The target was a bacterial secondary thiamine-phosphate synthase enzyme.

Target sequence: MEIKVKTTKHDEILDITDKIAELIKNEETEEGMCFVFVKHTTCAVTTSEYTNDVKQDFLDFLRKITPQINFRHDQKHSPDHLLSSLIGPSLSIPIKDGALDLGTWQRVFLVELSGPKERTISVTIIDE

Starting nanobody, numbered sequentially along the chain: QVQLQESGGGLVQAGGSLRLSCATSTHIDDLKLVAWFRQAPGKEREFVAVLFIALRRADYANSVKNRFTISRDNAKNTVYLQMNSLKPEDTAVYYCAAAKEFFYFNLPEEWDNWGQGTQVTVSS

A model of the two together, with the target as the first chain:
């Protein structure tokens, strides 16, 4: 299964939690695992607390921890690829009682690092 | 703007049960959050329970966990709060709130859409 999202900025965080939850509803899985995978090299997926402030702080932090070094690949785009790899392309989320077993404040973030683009997110659901 | 109407409040003895209703002017599936808050005399409005609509999950304040259950009936555009094992400490005006966005749902100041409230009084 796939989710398509359009990003609108070079650096952007989108909350994709509800899009994933709708796919789980349609699969009728009560207990299992949800695997989320981004098939891109400049975009990542993670979980975090949802607020506009946390999203902006997250993006600012990512660009602050990027070292000022001479990248061999591409000085302009190498940080985008490396940050994407550091965050990671995948999540594994338990399904319990037919729902994503997330913490109270926990949301699933798509982290765009080279937008604007249309991004495709693979979602795989495995029954227990 | 979502219109909300609470009902089902009243007087009940300790250990008893009540079910509150919150009728919404829009389809529940168009919302992201529906919550119950309560306000005792001389206290601030406090979080009781929340229903995450798309996630189909609920969360509760520690003081009501395992005694209260939030649920919904989509056909009636109504969210319920089933309150069991009621205590005098549960005496308050209960308010329904609804939102089309996710935010810090336990903070009353984050919410824009409130019902008028329904009184629940638990006698000892």
């Amino acid at each position: 299964m796939e989710i398509k999202v359009k990003t609108t900025k070079h650096d952007e965080i989108l909350d994709i939690t509800d899009k994933i939850a709708e796919l789980i509803k349609n699969e009728e899985t009560e207990e299992g695992m949800c695997f989320v995978f981004v098939k891109h090299t400049t975009c990542a997926v993670t979980t975090s607390e949802y607020t506009n402030d946390v999203k902006q702080d997250f993006l600012d932090f990512l660009r602050k921890i990027t070292p000022q070094i001479n990248f061999r690949h591409d000085q302009k785009h190498s940080p985008d690829h490396l940050l994407s790899s550091l965050i990671g392309p995948s999540l594994s989320i338990p399904i319990k009682d037919g729902a994503l077993d997330l913490g109270t404040w926990q949301r699933v973030f798509l982290v765009e690092l080279s937008g604007p683009k249309e991004r495709t997110i693979s979602v795989t659901i495995i029954d227990e | 703007q979502v219109q909300l109407q609470e009902s089902g409040g009243g007087l009940v003895q300790a250990g008893g049960s009540l079910r509150l209703s919150c009728a919404t002017s829009t389809h529940i599936d168009d919302l992201k959050l529906v919550a119950w808050f309560r306000q005792a005399p001389g206290k601030e409005r406090e979080f009781v329970a929340v229903l995450f609509i798309a996630l189909r999950r609920a969360d509760y304040a520690n003081s009501v966990k395992n005694r209260f259950t939030i649920s919904r009936d989509n056909a009636k555009n109504t969210v319920y709060l089933q309150m069991n094992s009621l205590k005098p400490e549960d005496t308050a005006v209960y308010y329904c709130a609804a939102a089309k966005e996710f935010f810090y749902f336990n903070l009353p100041e984050e919410w824009d859409n409130w019902g008028q409230g329904t009184q629940v009084t638990v006698s000892s």

All structures and outcomes described here were computed, and none was measured experimentally.

## Round 1: R56V

The CDR2 substitution R56V was predicted to bind worse than the starting design. Arg56 had rested against target Lys25 and hydrogen-bonded to the backbone of target Gly98. The variant could not be placed reliably, but a short, branched valine probably lacked the reach to cover this patch.

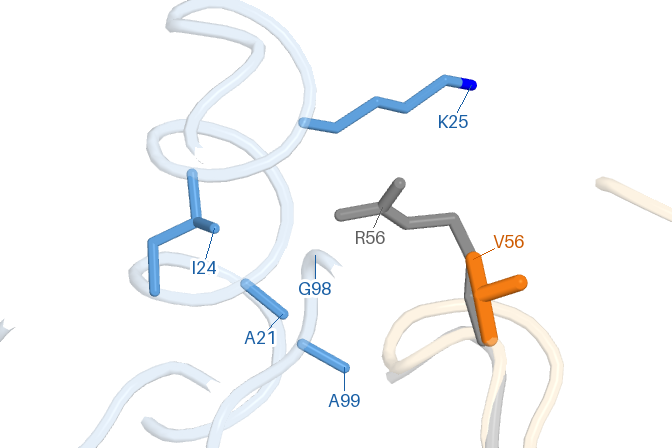
R56V overlaid on the earlier pose near target Lys25 and Gly98, with the old side chain gray, the new one orange and target residues blue. Throughout, dashed lines are the polar contacts of just the one model drawn; the text goes by what most predictions agree on, which may be fewer bonds.

## Round 2: F52Y, Y104M and F105Y

Combining F52Y in CDR2 with Y104M and F105Y in CDR3 lowered predicted affinity. Binder Tyr104 had hydrogen-bonded to target Glu49, Phe105 had lain against target Thr104 and Trp105, and Phe52 had grazed that threonine. No dependable pose emerged, and the loss could not be assigned to one substitution.

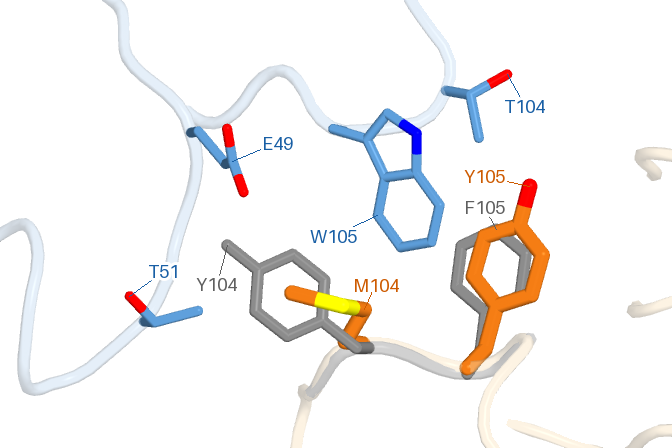
Y104M and F105Y overlaid on the earlier pose, with target Glu49, Thr51, Thr104 and Trp105.

## Round 3: F102G

Computed binding went down with F102G in CDR3, so the starting design remained the current lead. The phenyl ring had packed against target Tyr50 and Arg107. Glycine removes that surface and makes a loop more flexible, either of which might explain why the variant had no well-defined pose.

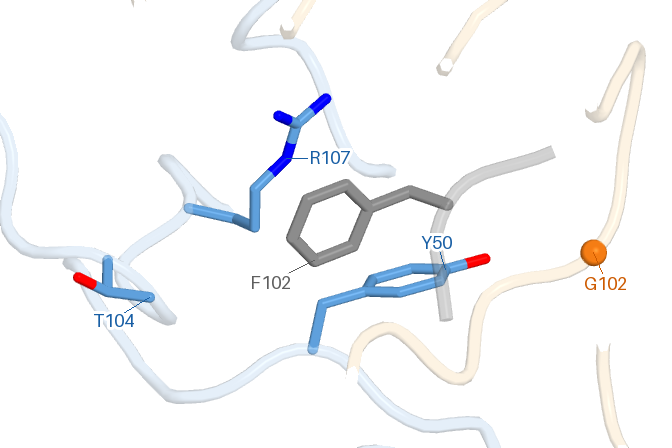
F102G overlaid on the earlier pose, with target Tyr50, Thr104 and Arg107.

## Round 4: Y104K

Y104K in CDR3 was predicted to improve binding and was carried forward. Lysine kept the tyrosine's packing against target Thr51 and Trp105 but gave up its contacts with target Glu49, including the hydrogen bond. Its methylene chain apparently replaced the ring adequately, and its positive charge may have suited the nearby acidic residues, although no salt bridge appeared at this stage.

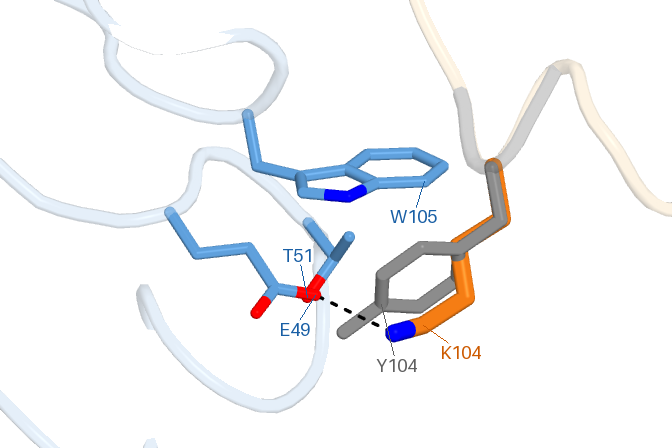
Y104K beside target Glu49, Thr51 and Trp105.

## Round 5: D59N

The CDR2 variant D59N scored above the current lead and replaced it. Asparagine preserved the aspartate's hydrogen bond to target Thr104, though not its packing. Elsewhere, binder Asp29 gained a salt bridge with target Lys25, and binder Arg57 a hydrogen bond to the backbone of target Ala99. The benefit may have come from these contacts, or from the lower cost of stripping water from a neutral amide.

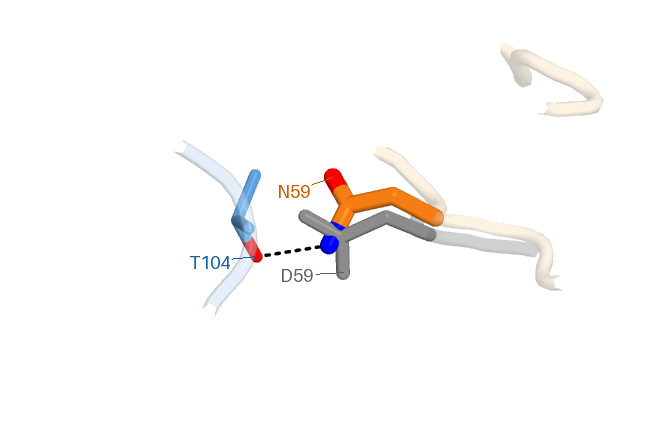
D59N beside target Thr104.

## Round 6: K32T

Predicted affinity was higher with K32T in CDR1, which was retained. Lys32 had formed a salt bridge with target Asp18 but also sat near the positive charge of target Arg107. Threonine engaged Asp18 through a hydrogen bond, plausibly relieving the repulsion. Binder Lys104 also gained a salt bridge with target Asp53, while Arg57 lost packing against target Ala99 and Asn59 lost its hydrogen bond to target Thr104.

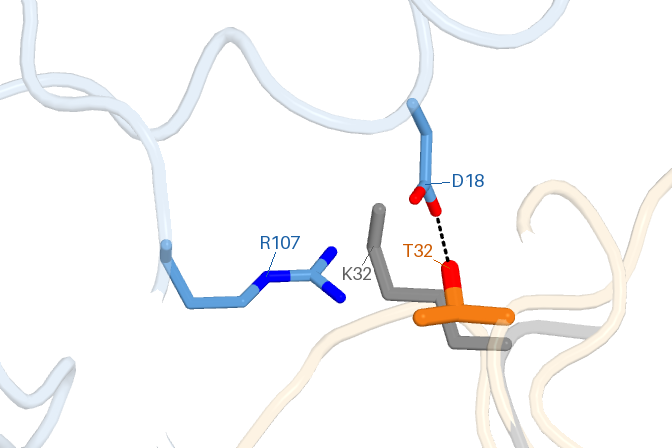
K32T with target Asp18 and Arg107.

## Round 7: R56Y

R56Y in CDR2 left computed binding about the same and was not adopted. Tyrosine lost the arginine's hydrogen bond to the backbone of target Gly98, but still lay against target Lys25 and now hydrogen-bonded to it. The salt bridge from binder Lys104 to target Asp53 disappeared. Another large side chain thus seemed able to stand in for arginine.

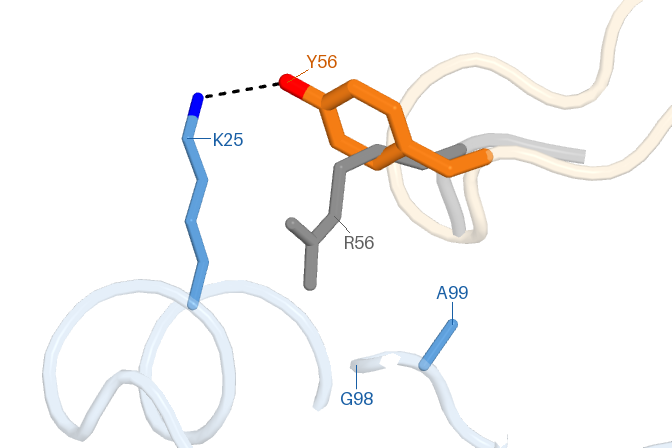
R56Y with target Lys25, Gly98 and Ala99.

## Round 8: A54G

A54G in CDR2 was predicted to impair binding. The alanine had packed against target Asp18, whereas glycine only brushed target Asp18 and Ala21. Losing the methyl group probably loosened the fit, and added backbone freedom may have contributed.

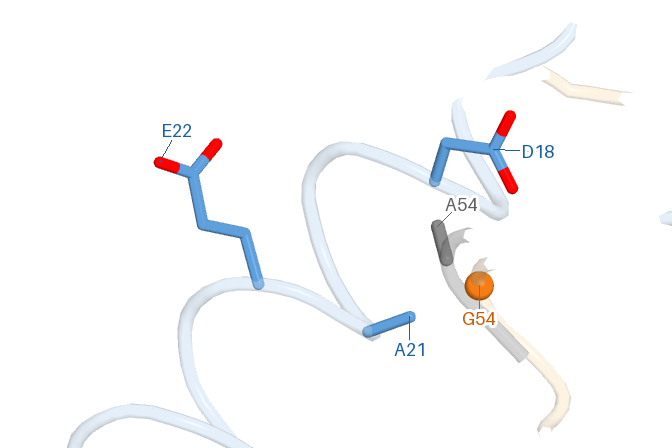
A54G with target Asp18, Ala21 and Glu22.

## Round 9: A54I

A54I, at the same position, scored far below the current lead. Isoleucine extended the packing from target Asp18 to Ala21 and Glu22. However, the binder lost the Thr32 hydrogen bond to target Asp18, the Leu55 contact with target Leu100 and the Lys104 salt bridge with target Asp53. The added bulk likely wedged the surfaces apart.

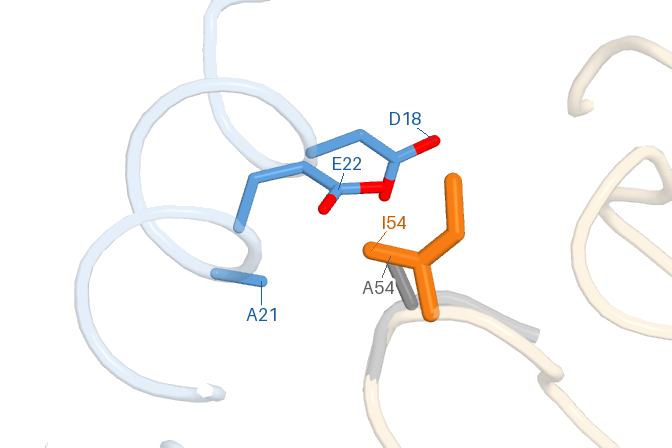
A54I with target Asp18, Ala21 and Glu22.

## Round 10: F105Y

Computed binding went down sharply when F105Y was made alone in CDR3. Both rings packed against target Thr104 and Trp105, so the contacts did not explain the result. One possibility is that the added hydroxyl was shielded from water without finding a hydrogen-bond partner.

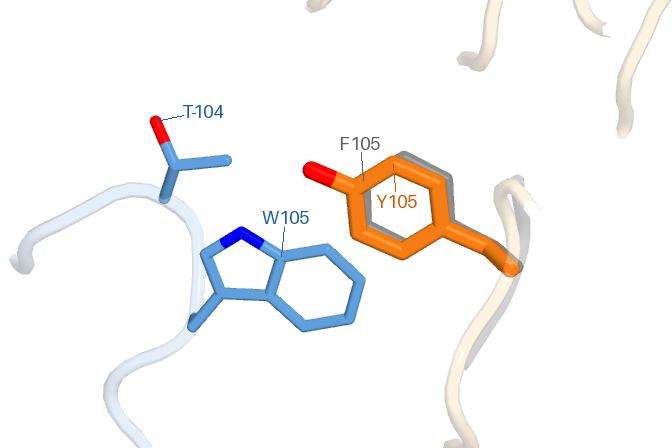
F105Y against target Thr104 and Trp105.

## Round 11: F52V, R56N and F102Y

With F52V and R56N in CDR2 and F102Y in CDR3, predicted affinity was far lower. Val52 grazed target Arg107 instead of Thr104, and Asn56 lost the arginine's hold on target Lys25 and Gly98. Tyr102 stayed against target Tyr50 and Arg107, trading contact with target Trp105 for a hydrogen bond to the Thr104 backbone. Binder Leu55 left target Leu100, and Lys104 switched its salt bridge from target Asp53 to Glu49. Reduced CDR2 contact was a plausible cause, but no substitution was isolated.

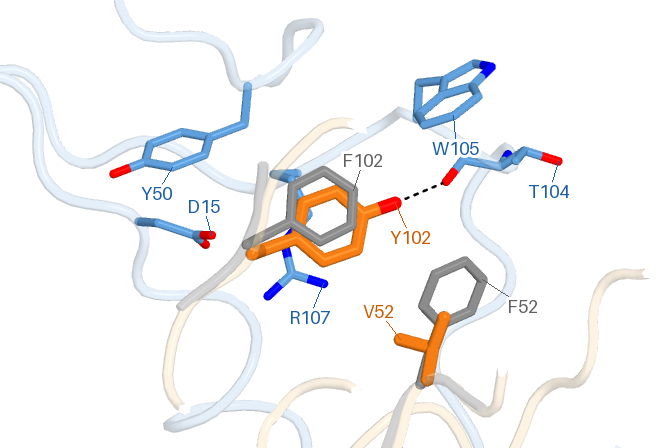
F102Y and F52V with target Tyr50, Thr104, Trp105 and Arg107.

## Round 12: K104H

The CDR3 variant K104H was predicted to bind worse. Histidine hydrogen-bonded to target Glu49 and packed against target Thr51 and Trp105, but lacked the lysine's salt bridge with target Asp53. Because histidine is mostly uncharged at neutral pH, this suggested that positive charge mattered more here than an extra hydrogen bond.

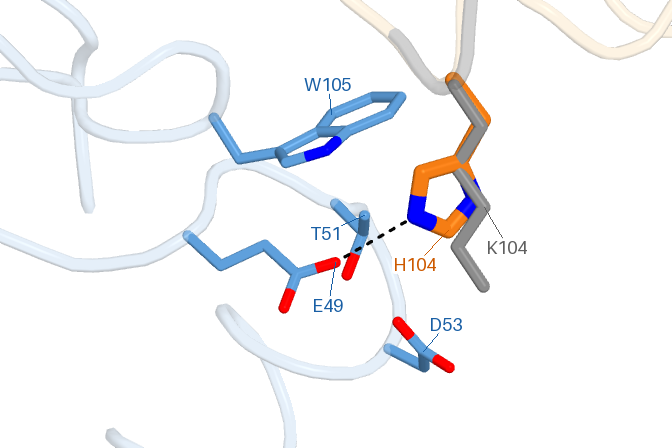
K104H with target Glu49, Thr51, Asp53 and Trp105.

## Round 13: F102M

F102M in CDR3 scored below the current lead. Methionine touched the same target residues as phenylalanine (Tyr50, Trp105 and Arg107), and binder Arg57 gained packing against target Asp101. Lost partners therefore did not account for the decline. A flat, rigid ring may fit among aromatic and guanidinium groups better than a flexible thioether.

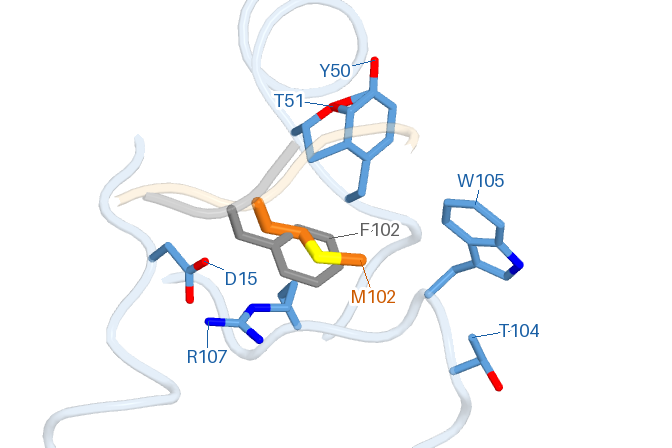
F102M among target Tyr50, Trp105 and Arg107.

## Round 14: N59D, F103L and K104Y

N59D in CDR2, together with F103L and K104Y in CDR3, was predicted to impair binding. Binder residue 59 still only skimmed target Thr104, while Leu103 packed against target Tyr50, which phenylalanine had merely brushed. Tyr104 lost the salt bridge with target Asp53 but contacted target Glu49, Tyr50, Thr51 and Trp105, hydrogen-bonding to the first two. Binder Glu110 also gained a hydrogen bond to Tyr50. Reversing two earlier gains may have outweighed these new contacts, although the effects were not separable.

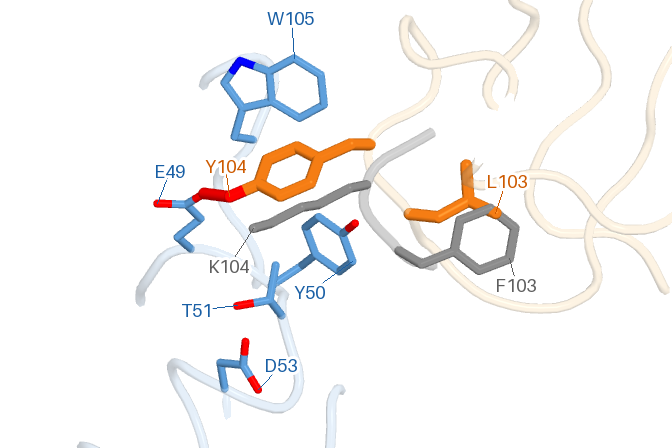
K104Y and F103L with target Glu49, Tyr50, Thr51, Asp53 and Trp105.

## Round 15: F52L, L55I and R56F

The CDR2 combination of F52L, L55I and R56F scored about level with the current lead, which was kept. Leu52 settled against target Thr104, and Ile55 retained target Leu100 while exchanging Thr17 for Leu102. Phe56 lay against target Gly98 and Ala99 instead of Lys25, which binder Asp29 now packed against. Binder Lys104 added contact with target Tyr50. The new packing appeared to offset what was lost.

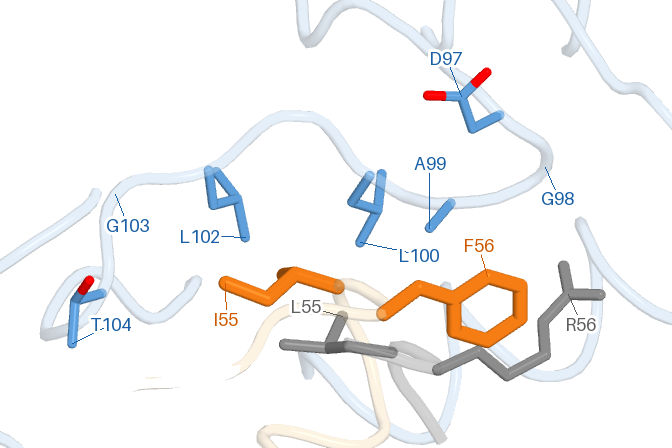
L55I and R56F with target Gly98, Ala99, Leu100 and Leu102.

## Round 16: F102D

F102D in CDR3 was predicted to bind far worse. The ring that had met target Tyr50, Trp105 and Arg107 was gone, and the variant's placement was uncertain. Although aspartate can pair with arginine, a small charged group was probably a poor match for this largely aromatic site.

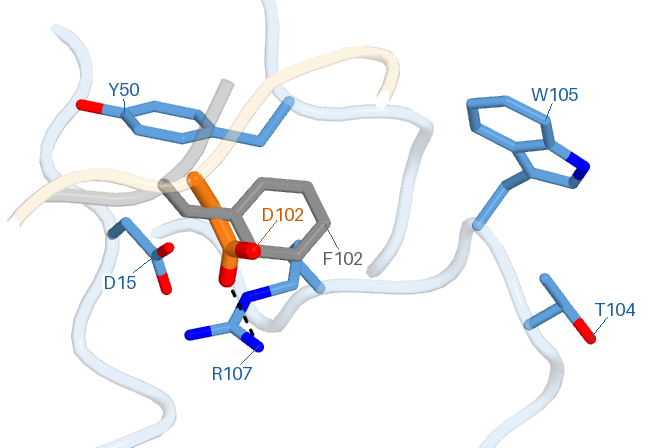
F102D with target Asp15, Tyr50, Trp105 and Arg107.

## Round 17: L33I, F52I and L107R

Computed binding went up with L33I in CDR1, F52I in CDR2 and L107R in CDR3, and all three were carried forward. Binder residues 33 and 107 made no persistent target contact before or after, and Ile52 lightly touched target Arg107 as well as Thr104. Packing was gained between binder Thr32 and target Asp18, Leu55 and target Leu102, and Arg56 and target Ala99, while Lys104 lost its salt bridge with target Asp53. The effect may have been indirect, through loop positioning, and could not be credited to one substitution.

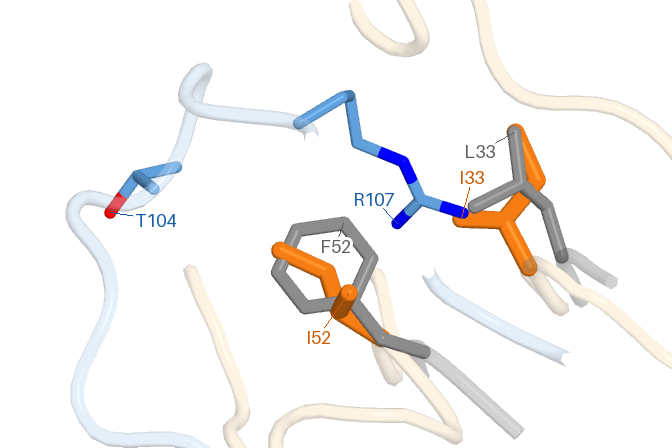
F52I and L33I with target Thr104 and Arg107.

## Round 18: A54E, L55V and F102G

Predicted affinity was far lower with A54E and L55V in CDR2 plus F102G in CDR3. Ala54 had lightly touched a target patch including Asp18, Leu55 had rested against target Leu100 and Leu102, and Phe102 against target Tyr50, Trp105 and Arg107. No reliable pose was obtained. F102G had already been unfavorable alone, and glutamate may have added crowding and repulsion near Asp18 while valine shortened a hydrophobic contact.

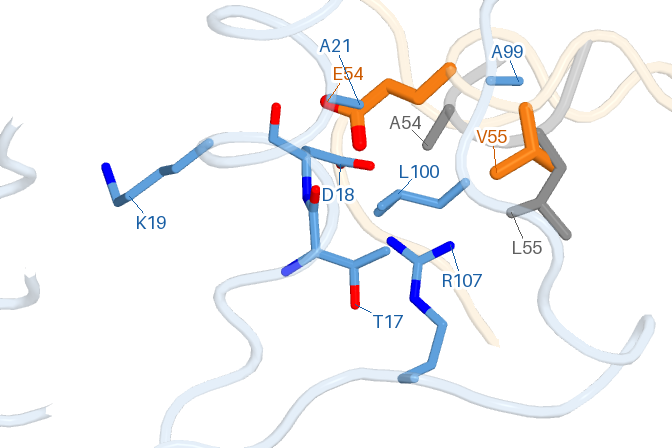
L55V and A54E overlaid on the earlier pose, with target Thr17, Asp18, Ala21 and Leu100.

## Final design and predicted preferences

The best design came from round 17 and carried K32T, L33I, F52I, D59N, Y104K and L107R. It was predicted to bind far better than the starting nanobody, with moderate confidence in the modelled interface.

Final sequence: QVQLQESGGGLVQAGGSLRLSCATSTHIDDLTIVAWFRQAPGKEREFVAVLIIALRRANYANSVKNRFTISRDNAKNTVYLQMNSLKPEDTAVYYCAAAKEFFKFNRPEEWDNWGQGTQVTVSS

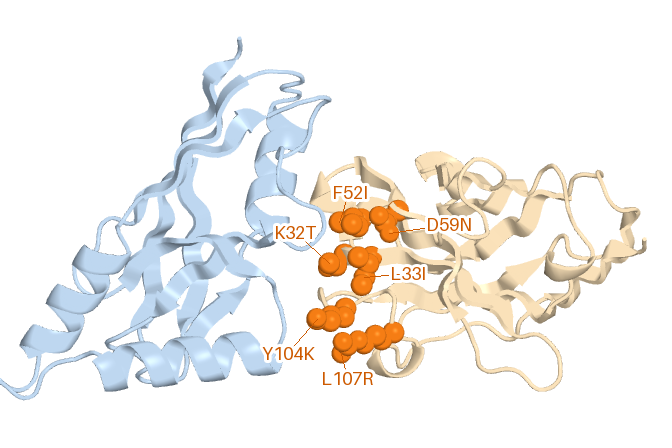
The final complex, with the target pale blue, the binder pale orange and side chains that differ from the start as orange spheres.

In CDR3, the predictions favored phenylalanine at 102, against target Tyr50, Trp105 and Arg107, and at 105, against target Thr104 and Trp105, with binder Asn106 also resting on that tryptophan. Lysine was preferred at 104, where it finally packed against target Thr51 and Trp105 and paired with target Glu49, although its salt bridges varied between models.

In CDR1, the predictions favored a neutral hydrogen-bonding residue at 32, facing target Asp18, while Asp29 paired with target Lys25. In CDR2, they favored alanine at 54, a hydrophobic side chain at 55 against target Leu100 and Leu102, a large one at 56, and asparagine over aspartate at 59. Binder Arg57, which was never varied, hydrogen-bonded to the backbone of target Leu102.

The predictions disfavored removing the ring at 102, adding a hydroxyl at 105, giving up the charge at 104, placing lysine at 32, using a short side chain at 56, and either shrinking or enlarging residue 54. Additional contacts alone did not reliably raise predicted affinity.